An aspartate near the end of a helix marked one edge of this site on the CPZ-55 prophage protein of Enterobacteriaceae. Around it lay a serine-glycine-proline loop, a second helix bearing isoleucines and arginines, and a glycine-rich tail. The binder was a nanobody. All structures and changes in binding described here came from computation, not measurement.

Target sequence: MFGNYISTSPEKIIMLALRIMQGIAKTLAEHVLDLKHSPLSKQAMKRQTLRLWAEYSLGTINKIIDMKSGPSNQSAEEMEFIRRLILIRRDIHSQLHSVGIDINDGTGD

Starting nanobody: QVQLVESGGGLVQAGGSLRLSCAASGFTVIKYKMYWYRQAPGKEREWVAAIRAGSDRTEYADSVKGRFTISRDNAKNTVYLQMNSLKPEDTAVYYCYVVKDDIYWGQGTQVTVSA

Here is the predicted structure of the unmutated complex.
Amino acid sequence: MFGNYISTSPEKIIMLALRIMQGIAKTLAEHVLDLKHSPLSKQAMKRQTLRLWAEYSLGTINKIIDMKSGPSNQSAEEMEFIRRLILIRRDIHSQLHSVGIDINDGTGD
Amino acid sequence: QVQLVESGGGLVQAGGSLRLSCAASGFTVIKYKMYWYRQAPGKEREWVAAIRAGSDRTEYADSVKGRFTISRDNAKNTVYLQMNSLKPEDTAVYYCYVVKDDIYWGQGTQVTVSA
């Protein structure tokens, strides 16, 4: 699966990246649901674990947005990709807020 | 509620200088990477400079290195582009740009450099 043919198609790279980020957001939402159903005695540790995974996930999304916003941000397709990443990031923040977690990654002011 | 307003453009002779300003509202500029882009007639919008969130680290397109300086005034929530040694090929509409909860562009300020 590491063929040059796949790596040279910008549309296919974009769709793969979106699928990965959407999968990460889904996994995070599952962890949020697990936290909500956890005994109070376990919530502090699960909350800290969730925060760490969320920081990593948001950091990854923000790095991709940064990479696409520089010299390469010239096309409608690239702007749409960035907008879709912004929506995933917003969903992650919303899920975290539902359990009282706020991560200052510079997107929520 | 996010707004970017560029100013400081104008007509200048080659070799001259201008300072562009990007006054931001609805967010705190130090928290976000801020960019300048420009668009010359008949060309695609091209990146010019960026200043990183939370730091004074800056990046420049090769065509402007050594002549342009991006900076930030956190008290005024404003980003600047100091343009020195201007050339006719710097003629363009200059735009401020940020990615926050959406993509935001300013309306642009015209810079015209006469030979």

Numbering runs sequentially along each chain, without an antibody scheme. Initially, the nanobody's CDR1 reached target D66, S69 and the tail, its framework met the S69–P71 loop, and CDR3 lay against the helices. Each step edited the current lead, the best design up to that point.

## Step 1

Swapping in Y32N, Y35S and I103W left a weaker predicted binder. Y32 had rested on target G106 and T107, Y35 had hydrogen-bonded to target D66, and I103 had covered target M79, I82 and R83. The variant had no reliable pose, so the loss of two rings could not be separated from the added bulk of tryptophan.

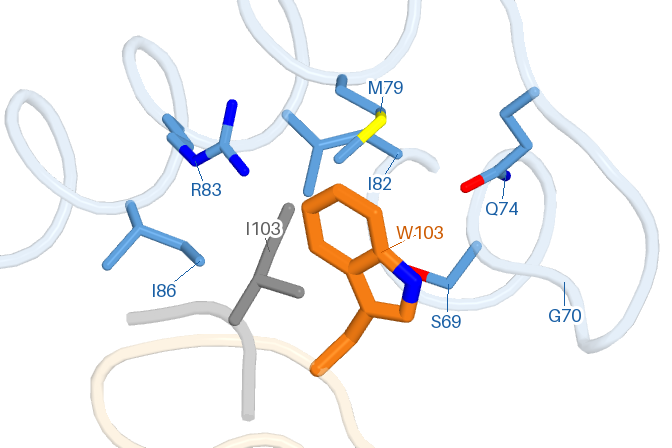
I103W near target M79, I82 and R83, with the old side chain gray, the new one orange and target residues blue. The close-ups each come from a single predicted structure, whose polar contacts are dashed; the text counts only contacts that most of the models share.

## Step 2

With Y32Q, K100Y and D101S, predicted binding went up. In CDR1, Q32 gave up tyrosine's contacts for a hydrogen bond to the target's G106 backbone. In CDR3, Y100 kept the backbone bond to target R89 and added packing on T107 and G108. S101 replaced a glancing aspartate and bonded through its backbone to target R90 and T107. A closer grip on the tail plausibly helped, though no edit could take sole credit. All three were carried forward.

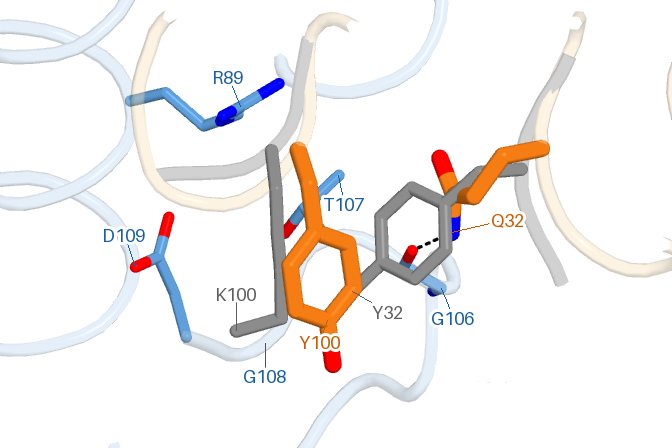
K100Y and Y32Q beside target R89 and G106–D109.

## Step 3

With K31A, Y97W and S101D applied, binding was predicted to be greatly reduced. K31 had only grazed target G106, and Y97 had skimmed target S69, Q74 and I82. Restoring aspartate may have disturbed the backbone bonds of S101, or tryptophan may have crowded its neighbours, but no dependable pose emerged to decide.

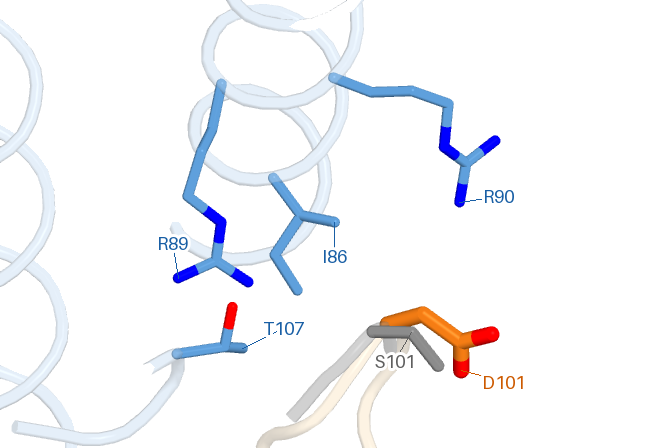
S101D near target I86, R89, R90 and T107.

## Step 4

With Y97H in place, the modelled target was engaged far less well than by the current lead, and the pose became uncertain. The tyrosine's light contacts did not explain so large a loss. Histidine is smaller and more polar, and perhaps suited the neighbourhood of target I82 poorly.

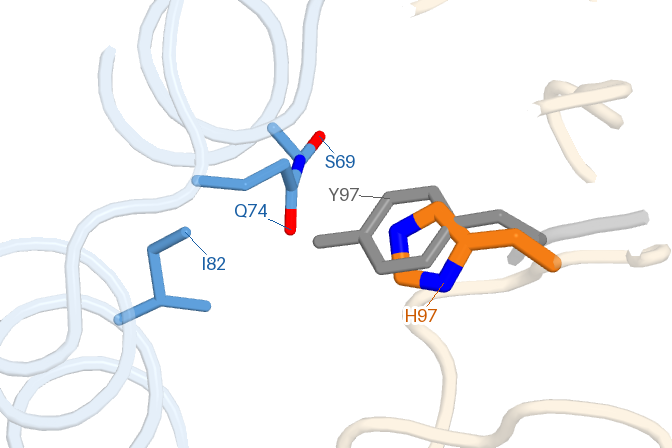
Y97H near target S69, Q74 and I82.

## Step 5

For Y35H, the computed verdict was favorable. By now Y35 only leaned on target S69. Histidine kept that contact and added a hydrogen bond to the S69 backbone, although binder K33 lost its salt bridge with target D66. The smaller ring apparently fitted the loop better, and this variant became the current lead.

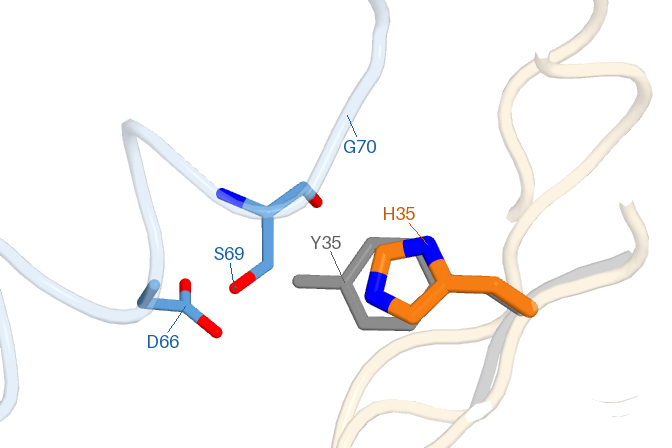
Y35H beside target D66, S69 and G70.

## Step 6

Introducing D102E and I103E brought a steep decline in predicted binding, with no convincing pose. D102 had formed a salt bridge with target R83, while I103 lay against I82 and R83. Acids might seem natural partners for an arginine-rich helix, but E103 probably put charge where a nonpolar contact was needed.

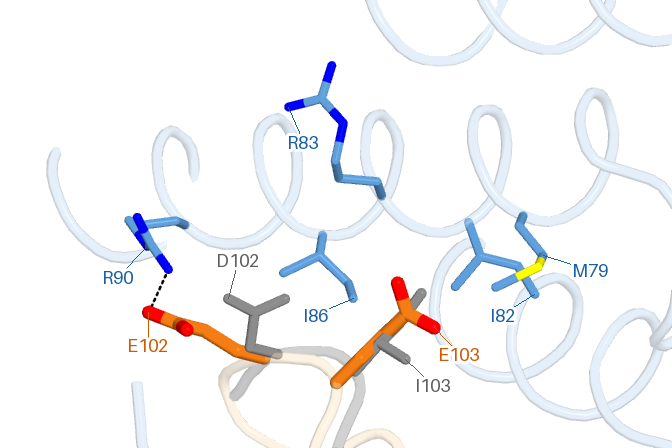
I103E and D102E near target I82, R83 and R90.

## Step 7

Swapping in S101F, D102Y and I103F left a much weaker predicted binder. The replaced residues had supplied backbone bonds to target R90 and T107, the R83 salt bridge and packing on I82. Consecutive aromatic rings may have been too bulky for this stretch of CDR3, although the complex was too uncertain to show it.

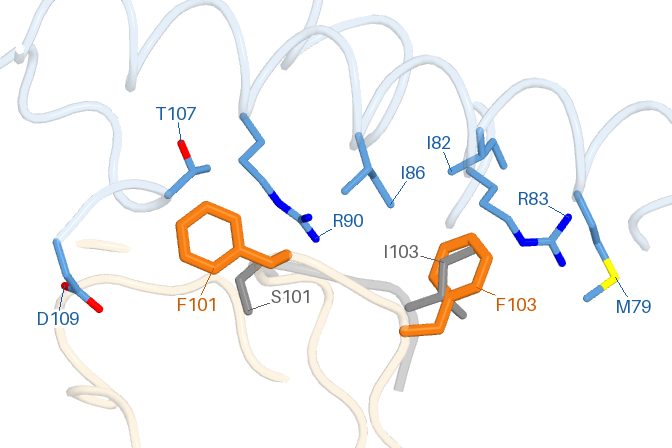
I103F and S101F near target I82, R83, R90 and T107.

## Step 8

With H35L and Y97F, predicted binding rose. L35 traded histidine's contacts with target S69 for packing on G70. F97, lacking tyrosine's hydroxyl, settled onto target S69 and M79. Binder K33 regained its salt bridge with target D66 and added hydrogen bonds to S69 and the G70 backbone, while binder W47 lost contact with G70. Nonpolar packing and a better-placed lysine seemed to act together, and both edits were kept.

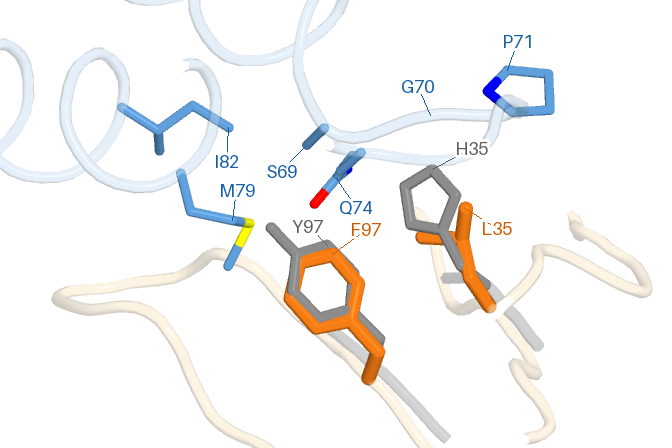
Y97F and H35L beside target S69, G70 and M79.

## Step 9

With Y100H and S101K applied, modelled binding was reduced. H100 retained the backbone bond to target R89 but lost the packing on T107 and G108. K101 gave up the backbone bond to target T107, yet packed on it, bonded to the G108 backbone and formed a salt bridge with D109. Exposed charge pairs often contribute little, and this one evidently did not offset the losses.

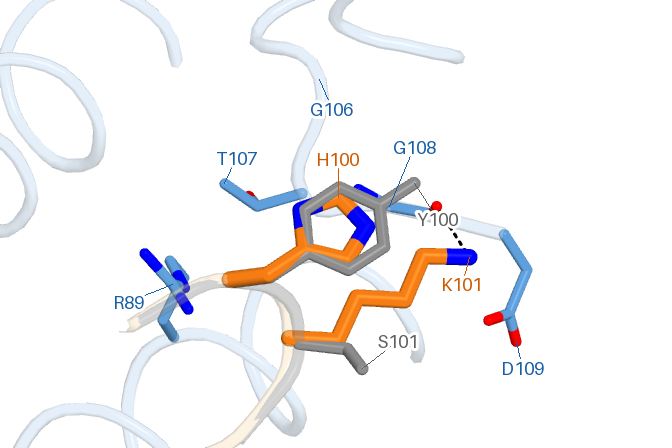
S101K and Y100H beside target R89 and G106–D109.

## Step 10

With V99Y, Y100Q and D102Y in place, predicted engagement fell far below that of the current lead, and no trustworthy pose remained. V99 had nestled among target I65, S69, I82 and I86, where tyrosine probably lacked room. The ring of Y100 also went, and D102 by now only brushed target I86 and R90, so the cause stayed unresolved.

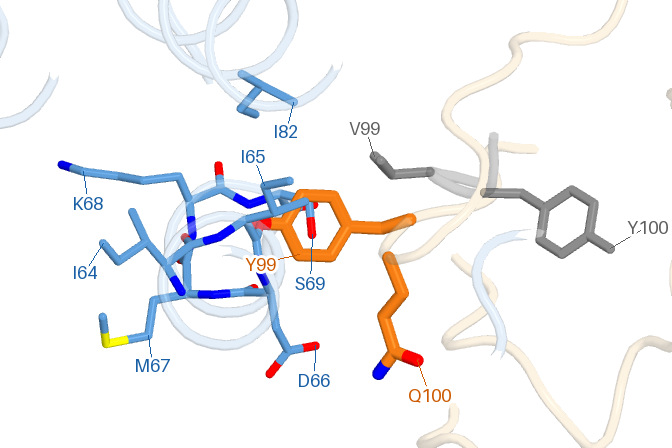
V99Y and Y100Q, laid onto the earlier design's pose, near target I65, D66, S69 and I82.

## Step 11

For D102Y and I103T, the computed verdict was strongly unfavorable, with no settled pose. D102 had been peripheral, whereas I103 had covered target M79, I82 and R83. The shorter, more polar threonine was the likelier cause, though tyrosine could have contributed.

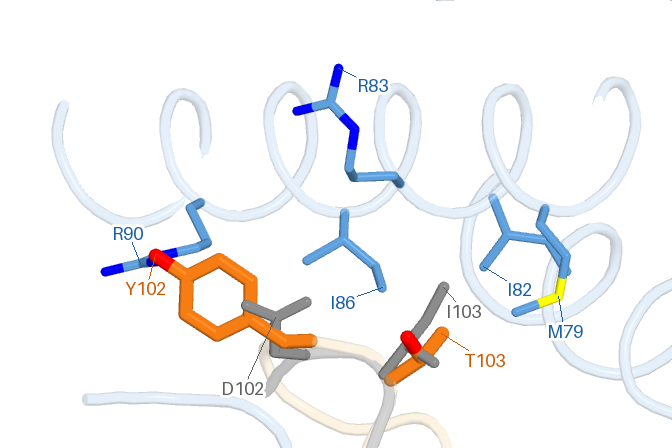
I103T and D102Y near target M79, I82, R83 and R90.

## Step 12

Introducing K33L produced a sharp drop in predicted binding and left the pose in doubt. The lysine had paired with target D66 and hydrogen-bonded to S69 and the backbones of D66 and G70. Leucine has neither charge nor side-chain donors, and presumably left that cluster of oxygens without a partner.

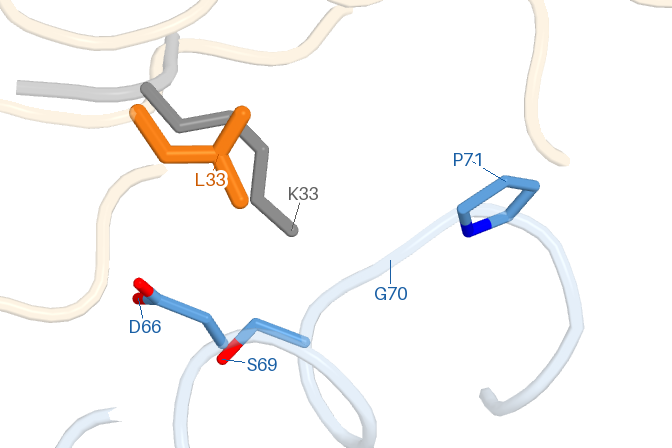
K33L beside target D66, S69 and G70.

## Step 13

Swapping in Y100L left a weaker predicted binder. The backbone bond to target R89 survived, but packing on T107 and G108 vanished, and contacts around target S69 and G70 rearranged. This lone edit suggested that tyrosine's broad ring mattered, since a flat face can lie close against glycine.

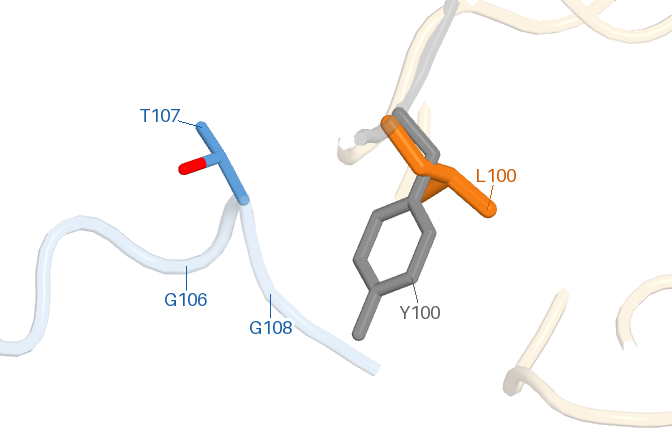
Y100L beside target G106, T107 and G108.

## Step 14

With Y100E and S101T, predicted binding went down heavily. E100 exchanged packing on the tail for a hydrogen bond to the target's G108 backbone. T101 touched G108 but lost the backbone bond to T107, and binder K33 lost a bond to target S69. Placing an acid near target D109 may have added to the cost.

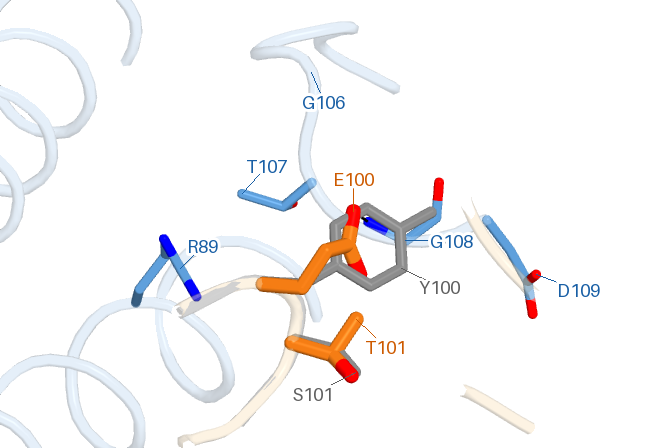
Y100E and S101T beside target R89 and G106–D109.

## Step 15

With Y100V and I103T applied, modelled binding was severely reduced. V100 still touched target T107 but no longer G108, and T103 made only fleeting contact with target M79, I82, R83 and I86. Binder V99 also lost target I82, and binder L35 lost target G70. Shrinking both side chains apparently loosened the wider interface.

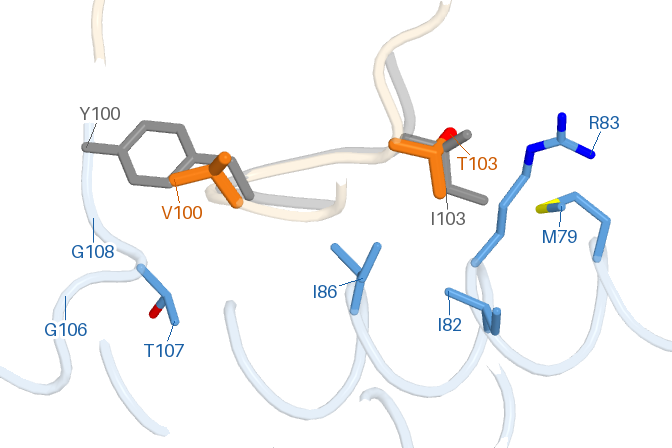
Y100V and I103T beside target M79, I82, R83, T107 and G108.

## Step 16

With K33I in place, the modelled target was engaged much less well than by the current lead. Isoleucine made no lasting contact where lysine had tied together target D66, S69 and G70. As with leucine, a hydrocarbon seemed unable to stand in for the charged amine.

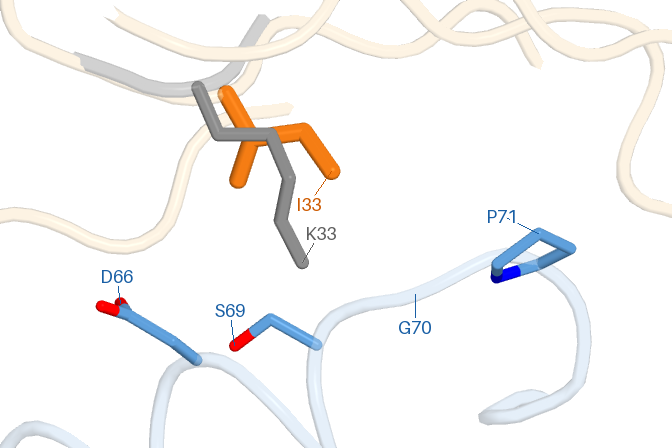
K33I beside target D66, S69 and G70.

## Step 17

For S101K and D102T, the computed verdict was unfavorable. K101 packed on target G108 but lost the backbone bonds to R90 and T107, with no salt bridge this time. T102 stayed as peripheral as the aspartate, and contacts along the target's S69–G70 loop shifted. Serine's small size probably let the two backbones approach more closely.

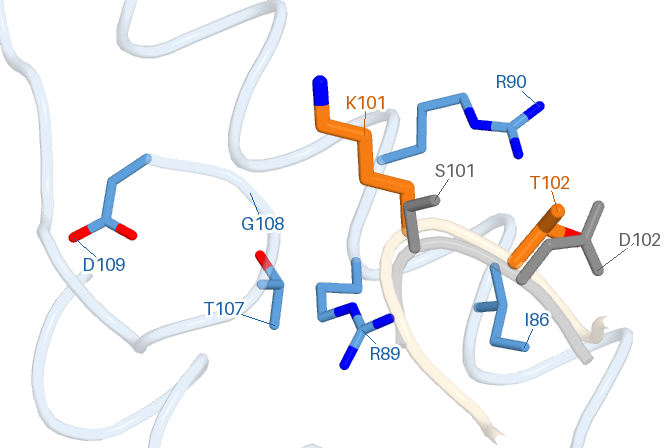
S101K and D102T near target R90, T107, G108 and D109.

## Step 18

Introducing L35F brought a large decline in predicted binding. Phenylalanine touched both target S69 and G70, where leucine had touched only G70, but binder K33 lost its hydrogen bond to S69. The ring may have crowded the lysine, consistent with the earlier gain from shrinking tyrosine to histidine, though the contacts only partly explained the size of the loss.

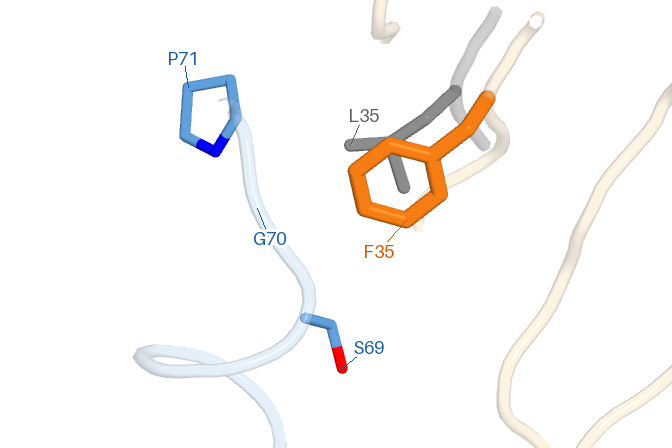
L35F beside target S69, G70 and P71.

## What the predictions favor

The best design was the one from step 8, carrying Y32Q, Y35L, Y97F, K100Y and D101S. It was predicted to bind far better than the starting nanobody, with a confidently modelled interface.

Final nanobody: QVQLVESGGGLVQAGGSLRLSCAASGFTVIKQKMLWYRQAPGKEREWVAAIRAGSDRTEYADSVKGRFTISRDNAKNTVYLQMNSLKPEDTAVYYCFVVYSDIYWGQGTQVTVSA

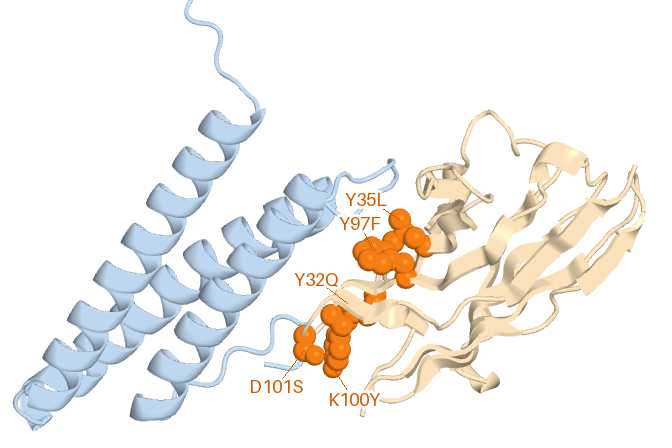
The final complex, with the target pale blue, the binder pale orange and side chains that differ from the start as orange spheres.

At target D66 and the adjoining loop, the predictions favored binder K33 beside a modestly sized residue such as L35. Framework Y37 and W47, with E59 in CDR2, held target P71–Q74 but were never varied. Against the helices, the preferred binder residues were nonpolar: F97, compact V99 and I103, although the last two were changed only in combinations. At the tail, the predictions favored a broad ring at binder position 100 and a small serine at 101, whose backbones also reached target R89 and R90, with Q32 bonding to target G106.

They argued against aliphatic replacements for K33, phenylalanine at 35, histidine at 97 and loss of the Y100 ring. Less certainly, they disfavored bulk at 99 or 101 and polar or aromatic residues at 103.